The target is antibiotic biosynthesis monooxygenase from Mycobacterium.

Target sequence: MTVTVTLELRFKPEEVAAGRELMGRTLEVTRAFEGNVRTYTLVDADDEAHWLIYEIWESVEADDAYRAFRAGEGKVTQLPPLLAAPPVKTRYVDSDI

Starting minibinder sequence: KKKLSLEQLAFFDFFGFGDYAEEFEDLADEIDEILEENGGKITKSKFKKAGEKLIKKFLKKNPDEDAEDVWNFLEAWVYLFYSEYSFDDDDQ

Here is the predicted structure of the unmutated complex.
């Protein structure tokens, strides 16, 4: 069963350009990762530093494997210093409505 | 001795440092002391100097970790979770 993951990012205002460049490279890997159905990059219309990464994965197992990759070999070590707030990750399953 | 909150643990896990929580709690005590001695504000170079011995010790125990990765994470952790502290180096 597919799962949807949202990742809310808040960049320091002075780091938005660096954040955009880093996320561009990072999400290329995400989109190519086994089980990624689709990944959208959304930016708050009123705040260019506030982003929502919207990811659709084939299964919980696919998302878990991707997160394990990012927690280990695929760490995005340049991301933490660019953030004004901790990332917020939420995982959803489809509703029947 | 400071204990990491659930939010801090999630942050550590997300960026791949969850297994080092106890080691970072020890480092946090030292960093907290340094920040208090500097009025809650510190330059990046001063922060790096104050933490150098402890980061070297961490890397000796964890030789497969990269020094830059550890510093990037530590900097972010202090910035994000020590709300009364900030780094100034980027403006100098």
């Amino acid at each position: 069963m597919t799962v949807t993951v949202t990742l809310e990012l808040r960049f320091k205002p002075e780091e938005v350009a660096a954040g955009r460049e880093l996320m561009g490279r990072t999400l290329e890997v995400t989109r190519a990762f086994e089980g990624n159905v689709r990944t959208y990059t959304l930016v708050d219309a009123d705040d260019e530093a506030h982003w929502l990464i919207y990811e659709i994965w084939e299964s919980v197992e696919a998302d878990d494997a991707y997160r394990a990759f990012r927690a280990g070999e695929g760490k995005v070590t340049q991301l933490p210093p660019l953030l004004a707030a901790p990332p917020v990750k939420t995982r959803y399953v489809d509703s029947d409505i | 001795k400071k204990k990491l909150s659930l939010e801090q643990l999630a942050f550590f896990d997300f960026f791949g440092f969850g297994d080092y929580a106890e080691e970072f709690e020890d480092l946090a005590d030292e960093i907290d002391e340094i920040l208090e001695e500097n009025g809650g504000k510190i330059t990046k170079s001063k922060f790096k100097k104050a933490g150098e011995k402890l980061i070297k010790k961490f890397l000796k125990k964890n030789p497969d970790e990269d020094a830059e990765d550890v510093w990037n994470f530590l900097e972010a952790w202090v910035y994000l979770f020590y709300s009364e502290y900030s780094f100034d180096d980027d403006d100098q």

All structures and binding outcomes described here come from computation, not from experiment.

The first step makes the mutation N62→H in a binder loop, where the asparagine has no consistent contact with the target. Predicted affinity is essentially unchanged, and the starting sequence remains the working design. The histidine does not engage the target either, which probably explains the lack of effect.

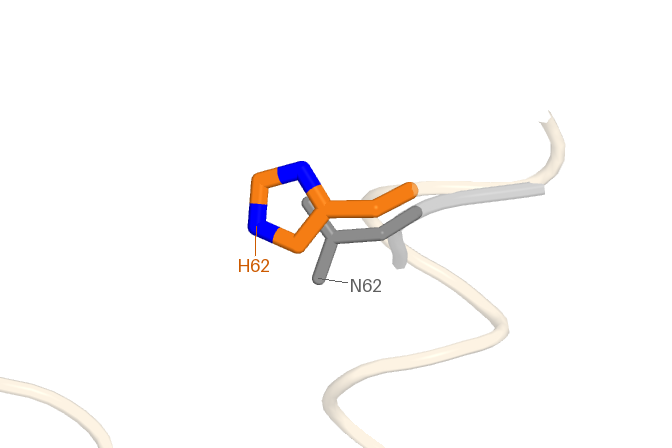
N62→H, with the old side chain in gray and the new in orange; target residues, blue in close-ups, are too distant to appear here. These views use one predicted model apiece and draw its polar contacts as dashes; the text follows the consensus of the predictions, so the two can differ.

A76→M replaces an alanine in binder helix 4 that rests against target P80. The variant is expected to be a much weaker binder and is dropped. It cannot be placed reliably on the target, suggesting that there is too little room beside the proline for a long side chain.

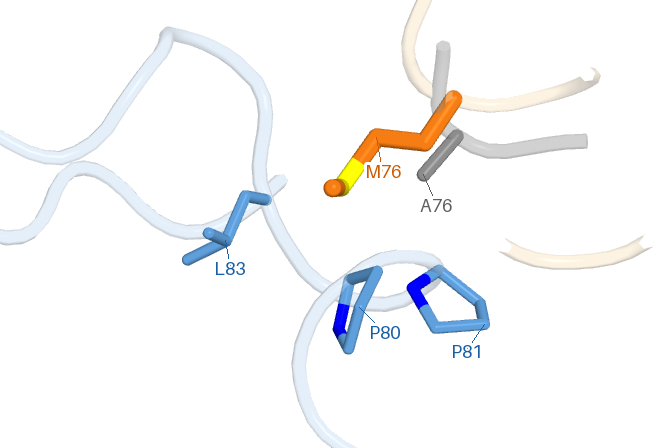
A76→M with target P80, P81 and L83.

The next step combines F15→L/G16→A/F81→I. Binder F15, in helix 1, sits among target L79, P80, L83 and P87. Loop residue G16 grazes target A71 and K75, and F81 in helix 4 meets target P86. The combination is predicted to diminish binding sharply. The binder adopts a different pose in which none of the new residues keeps a steady contact. Lost aromatic packing is a plausible cause, although the three effects cannot be separated.

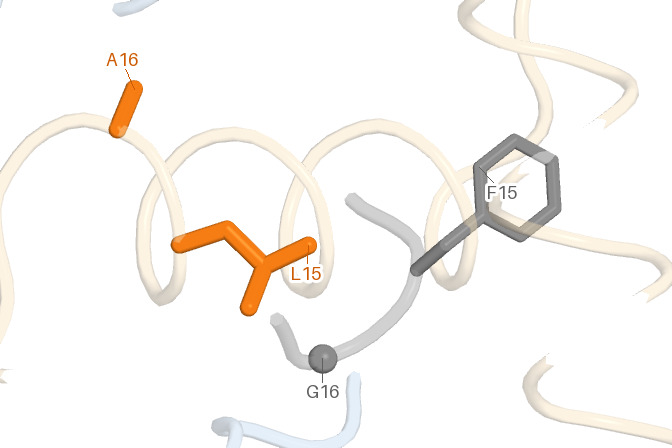
F15→L/G16→A, with the old binder laid onto the new pose and no target residue near enough to draw.

D69→N removes the charge from a binder helix 4 residue that touches and hydrogen-bonds to target T77. Expected affinity stays about the same, and the working design keeps D69. Asparagine preserves both interactions, so the threonine appears to need a hydrogen-bonding partner but not a negative charge.

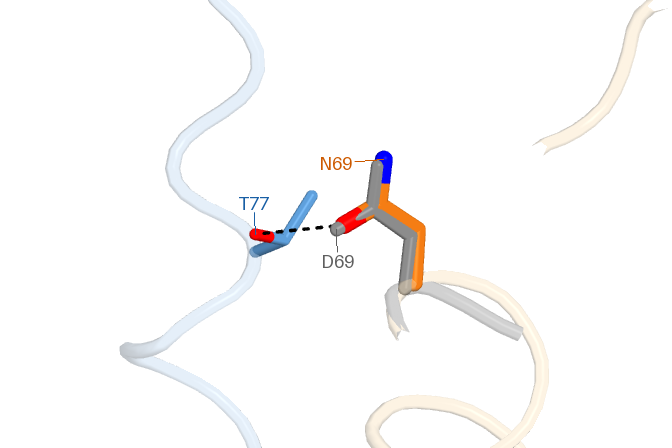
D69→N beside target T77.

D69→Q/N72→Y/F81→I alters that T77 partner along with binder F81, on target P86, and binder N72, which hydrogen-bonds to the target T77 backbone and touches target P81. These helix 4 mutations are expected to reduce affinity greatly. No dependable binding mode emerges. The larger glutamine and tyrosine may crowd the target loop, and losing the F81 ring could also contribute.

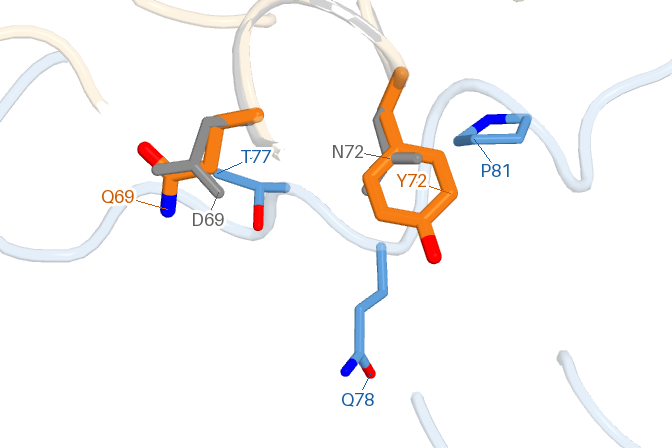
D69→Q/N72→Y, laid onto the earlier pose, with target T77, Q78 and P81.

In F15→Y/G16→L/Y79→H, the binder residues replaced are the phenylalanine in the target's L79–P87 patch, the glycine near target A71 and K75, and a helix 4 tyrosine lying against target K12. A far weaker binder is expected. Its position on the target is uncertain. Possible reasons include a hydroxyl buried among nonpolar groups and a bulky side chain where the loop had none.

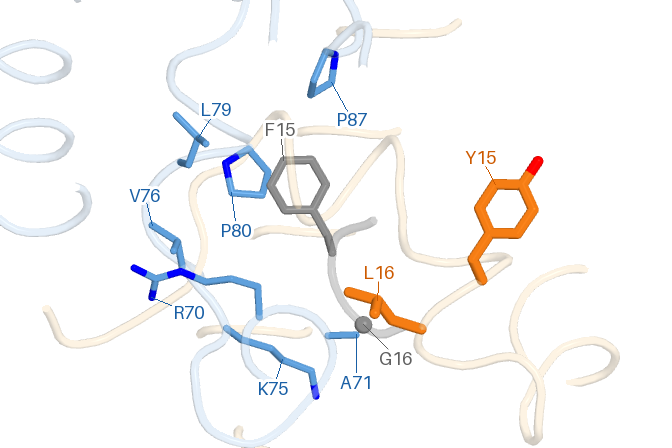
F15→Y/G16→L, laid onto the earlier pose, with target residues including A71, K75, L79, P80 and P87.

K48→R exchanges one basic residue for another in binder helix 3, where the lysine makes no lasting target contact. The mutation is expected to enhance affinity and enters the working design. Arginine also stays clear of the target, and the hydrogen bond from binder N72 to the target T77 backbone is lost, so the contacts do not explain the gain.

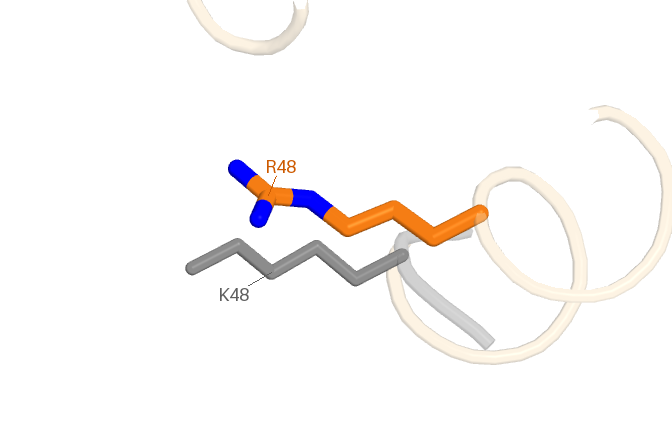
K48→R, with no target residue close enough to show.

With R48 in place, F11→I/F15→H/E65→Q changes three binder contacts: helix 1 residue F11 on target P86 and P87, F15 in its nonpolar patch, and loop residue E65 in a salt bridge with target K75. The set is predicted to diminish binding severely. The complex is no longer well defined, perhaps because it gives up hydrophobic surface and a charge pair at once.

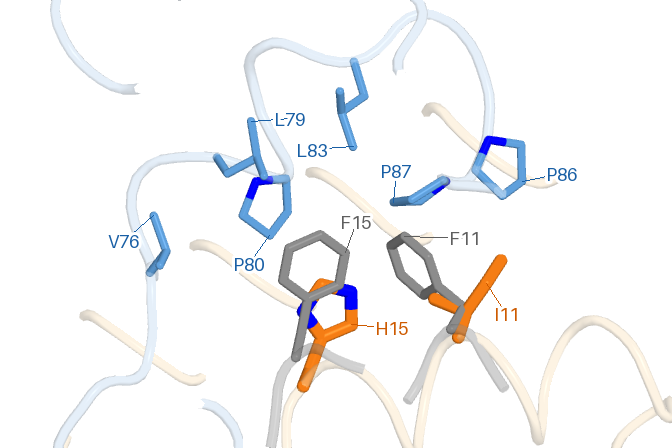
F11→I/F15→H, laid onto the earlier pose, with target V76, L79, P80, L83, P86 and P87.

F15→Y/A76→M/L80→F enlarges two binder residues that touch target P80, plus a helix 4 leucine that covers target A84, A85 and P86. This variant is expected to be a much weaker binder, and no reliable arrangement is found for it. Crowding is a likely cause. Given its earlier effect alone, A76→M may be sufficient, so little can be concluded about the other two.

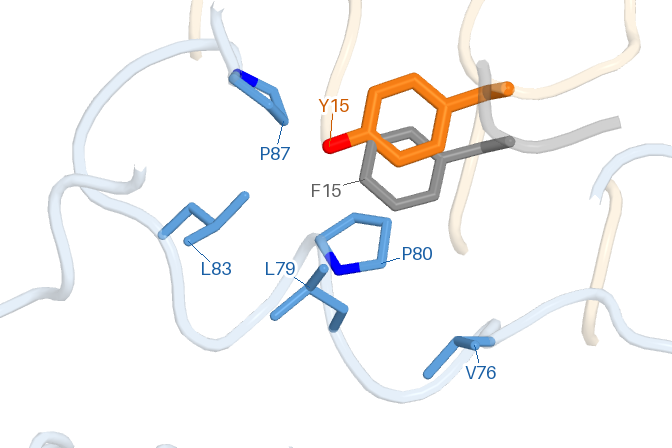
F15→Y with target V76, L79, P80, L83 and P87.

Next comes F14→A/E65→F/F73→N. Binder F14, in helix 1, contacts target strand residue L7 and loop residue P87. Binder E65 pairs with target K75, and F73 in helix 4 leans on target P80. Together the mutations are expected to reduce affinity heavily. The binder has no clear placement, consistent with the removal of two packing rings and a salt bridge.

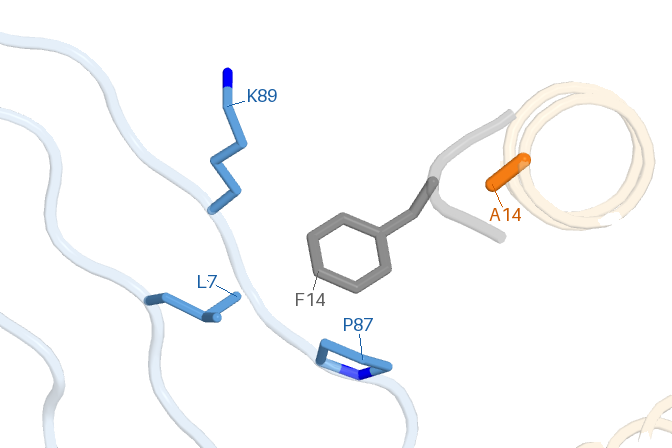
F14→A, laid onto the earlier pose, with target L7, P87 and K89.

F17→L changes a binder helix 2 residue that only brushes target K75. It is predicted to diminish binding and is not kept. Leucine makes the same marginal contact, but binder F15 loses target L83, binder N72 loses target P81, and the working design's hydrogen bond from the G16 backbone to target K75 disappears. The ring may therefore act indirectly, holding other interface residues in position.

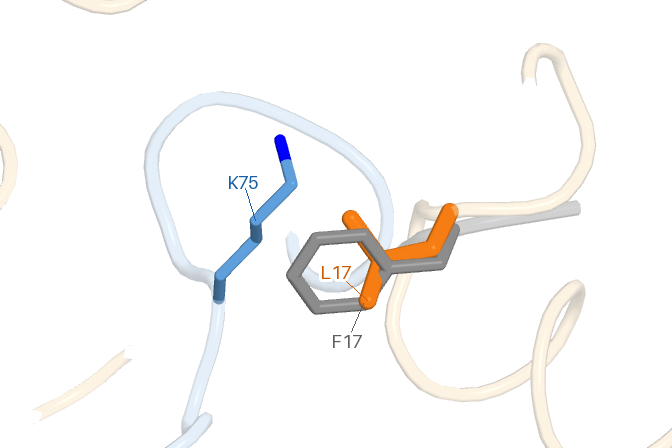
F17→L near target K75.

G16→D/L80→Y/F81→Y replaces that hydrogen-bonding glycine and the binder's two helix 4 residues on the target's A84–P86 segment. The result is expected to be a far weaker binder. With no trustworthy pose, the cause is unclear: the tyrosines may be too large or polar for this surface, or aspartate may distort the binder loop.

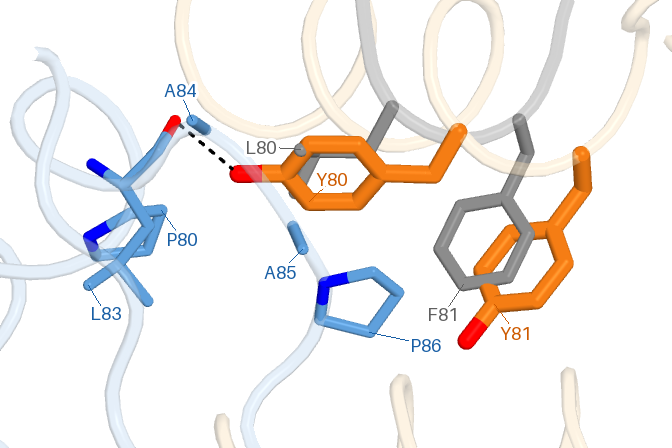
L80→Y/F81→Y with target P80, L83, A84, A85 and P86.

A76→M is now applied alone to the R48 working design, whose alanine still touches target P80. The mutation is again expected to reduce affinity greatly and leaves the binding mode unresolved. Agreement in both backgrounds supports the inference that space here is tight.

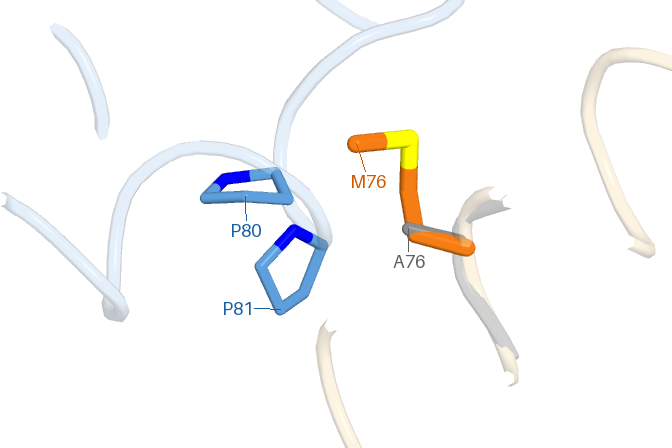
A76→M with target P80 and P81.

L80→A shortens the binder side chain spanning target A84, A85 and P86. Binding is predicted to diminish steeply. Alanine reaches only target P86, and a new contact between binder Y79 and target A84 does not compensate. Position 80 apparently needs enough hydrocarbon to extend along this loop.

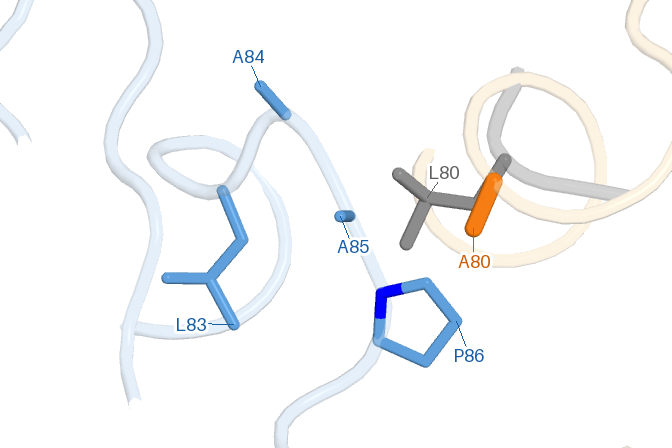
L80→A with target L83, A84, A85 and P86.

F73→H substitutes the binder ring that lies on target P80. A much weaker binder is expected, and its docking is uncertain. Histidine is smaller and more polar than phenylalanine, so aromatic character alone seems insufficient against the proline's nonpolar ring.

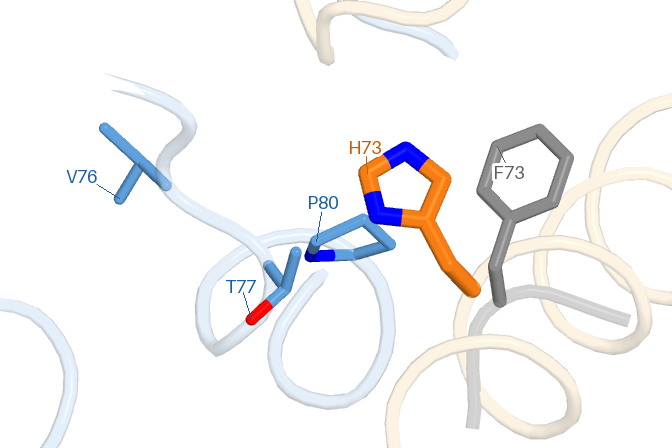
F73→H with target V76, T77 and P80.

F11→Y/F73→D/L80→A changes the binder's contacts with target P86 and P87, with P80, and with A84–P86, respectively. The combination is expected to reduce affinity drastically. No well-supported complex results. L80→A is already costly alone, and a charge at position 73 probably adds to the penalty, leaving the effect of F11→Y unknown.

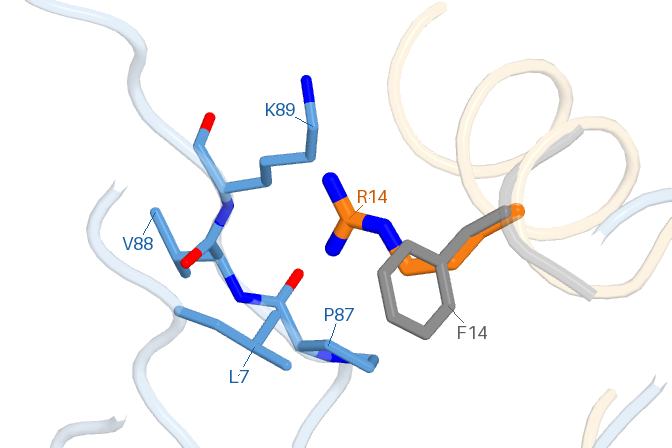
F14→R, laid onto the earlier pose, with target L7, P87, V88 and K89.

That triple mutation is step 17. Step 16, made just before it on the same working design, is F14→R, which puts a charged side chain in place of the binder ring touching target L7 and P87. It is predicted to diminish binding markedly and yields no credible pose. Arginine probably suits this nonpolar site poorly. Neither step is carried forward.

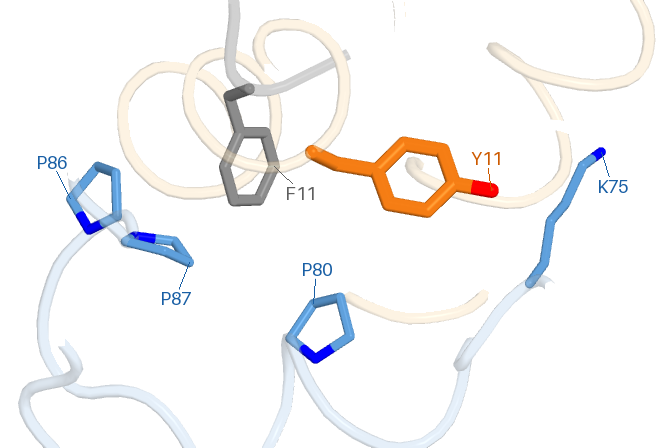
F11→Y, from step 17, with target K75, P80, P86 and P87.

E65→D/Y79→R/L80→M modifies the binder's salt bridge to target K75, its contact with target K12 and its cover over target A84–P86. Predicted affinity is about level, so the working design stands. Binder D65 keeps the salt bridge and M80 reaches target P80, L83, A85 and P86, but R79 brings a like charge near target K12. Elsewhere, binder F11 and F58 gain contacts with target P80 and K75, respectively, and D69 hydrogen-bonds to target Q78. Binder F14 loses target P87, F15 loses target L83, and G16 loses its hydrogen bond. The gains and losses may roughly cancel.

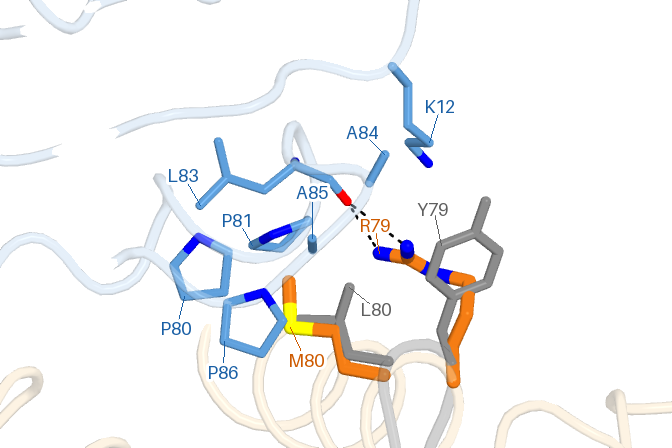
Y79→R/L80→M with target residues including K12, P80, L83, A85 and P86.

F17→Y/A76→G/L80→I changes the binder ring skimming target K75, the alanine on target P80 and the leucine over target A84–P86. The set is predicted to boost binding and becomes the working design. Binder Y17 remains at the edge of target K75, and G76 lightly touches target P80 and P81. Binder I80 contacts target L83, A85 and P86, while E7 newly meets target P86. Glycine may ease the fit while isoleucine redirects packing toward L83, but no single mutation can be credited.

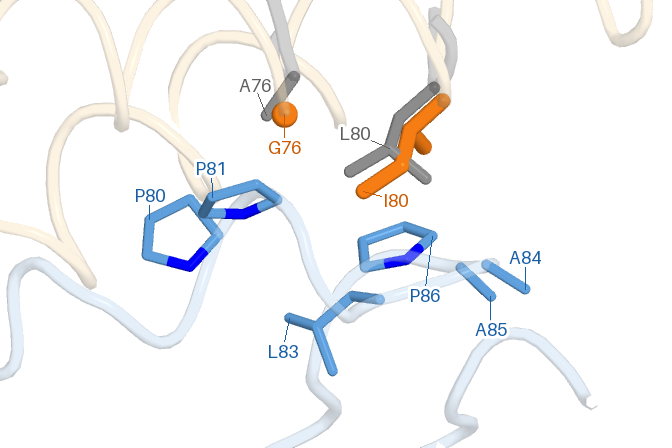
A76→G/L80→I with target P80, P81, L83, A84, A85 and P86.

The best design overall carries F17→Y/K48→R/A76→G/L80→I. It is expected to be a stronger binder than the starting sequence, and its confidently modelled interface includes the hydrogen bond from binder N72 to the target T77 backbone.

Final sequence: KKKLSLEQLAFFDFFGYGDYAEEFEDLADEIDEILEENGGKITKSKFRKAGEKLIKKFLKKNPDEDAEDVWNFLEGWVYIFYSEYSFDDDDQ

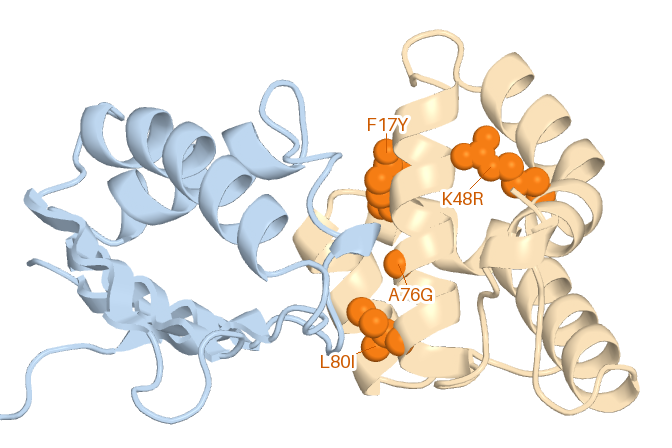
The final complex, with the target in pale blue, the binder in pale orange and side chains that differ from the start as orange spheres.

The predictions favor a binder that covers the target's proline-rich L79–P87 stretch and nearby L7 with closely fitted nonpolar side chains. Binder F11, F14, F15, F73 and F81 supply the aromatic surface. Single mutations support the importance of F14 and F73, whereas the evidence for the others comes only from combinations. Binder position 80 favors a substantial aliphatic residue such as leucine or isoleucine, with methionine tolerated in one combination. Position 76 favors alanine or glycine, and position 17 appears to prefer an aromatic ring. R48 is also favored, for reasons the contacts do not reveal.

Around this core, the favored designs keep an acidic residue at binder position 65 facing target K75, and short hydrogen-bonding residues at 69 and 72 facing target T77. The predictions argue against bulk at 76, truncation at 80, polar or charged replacements for F14 and F73, and removing several interface rings at once.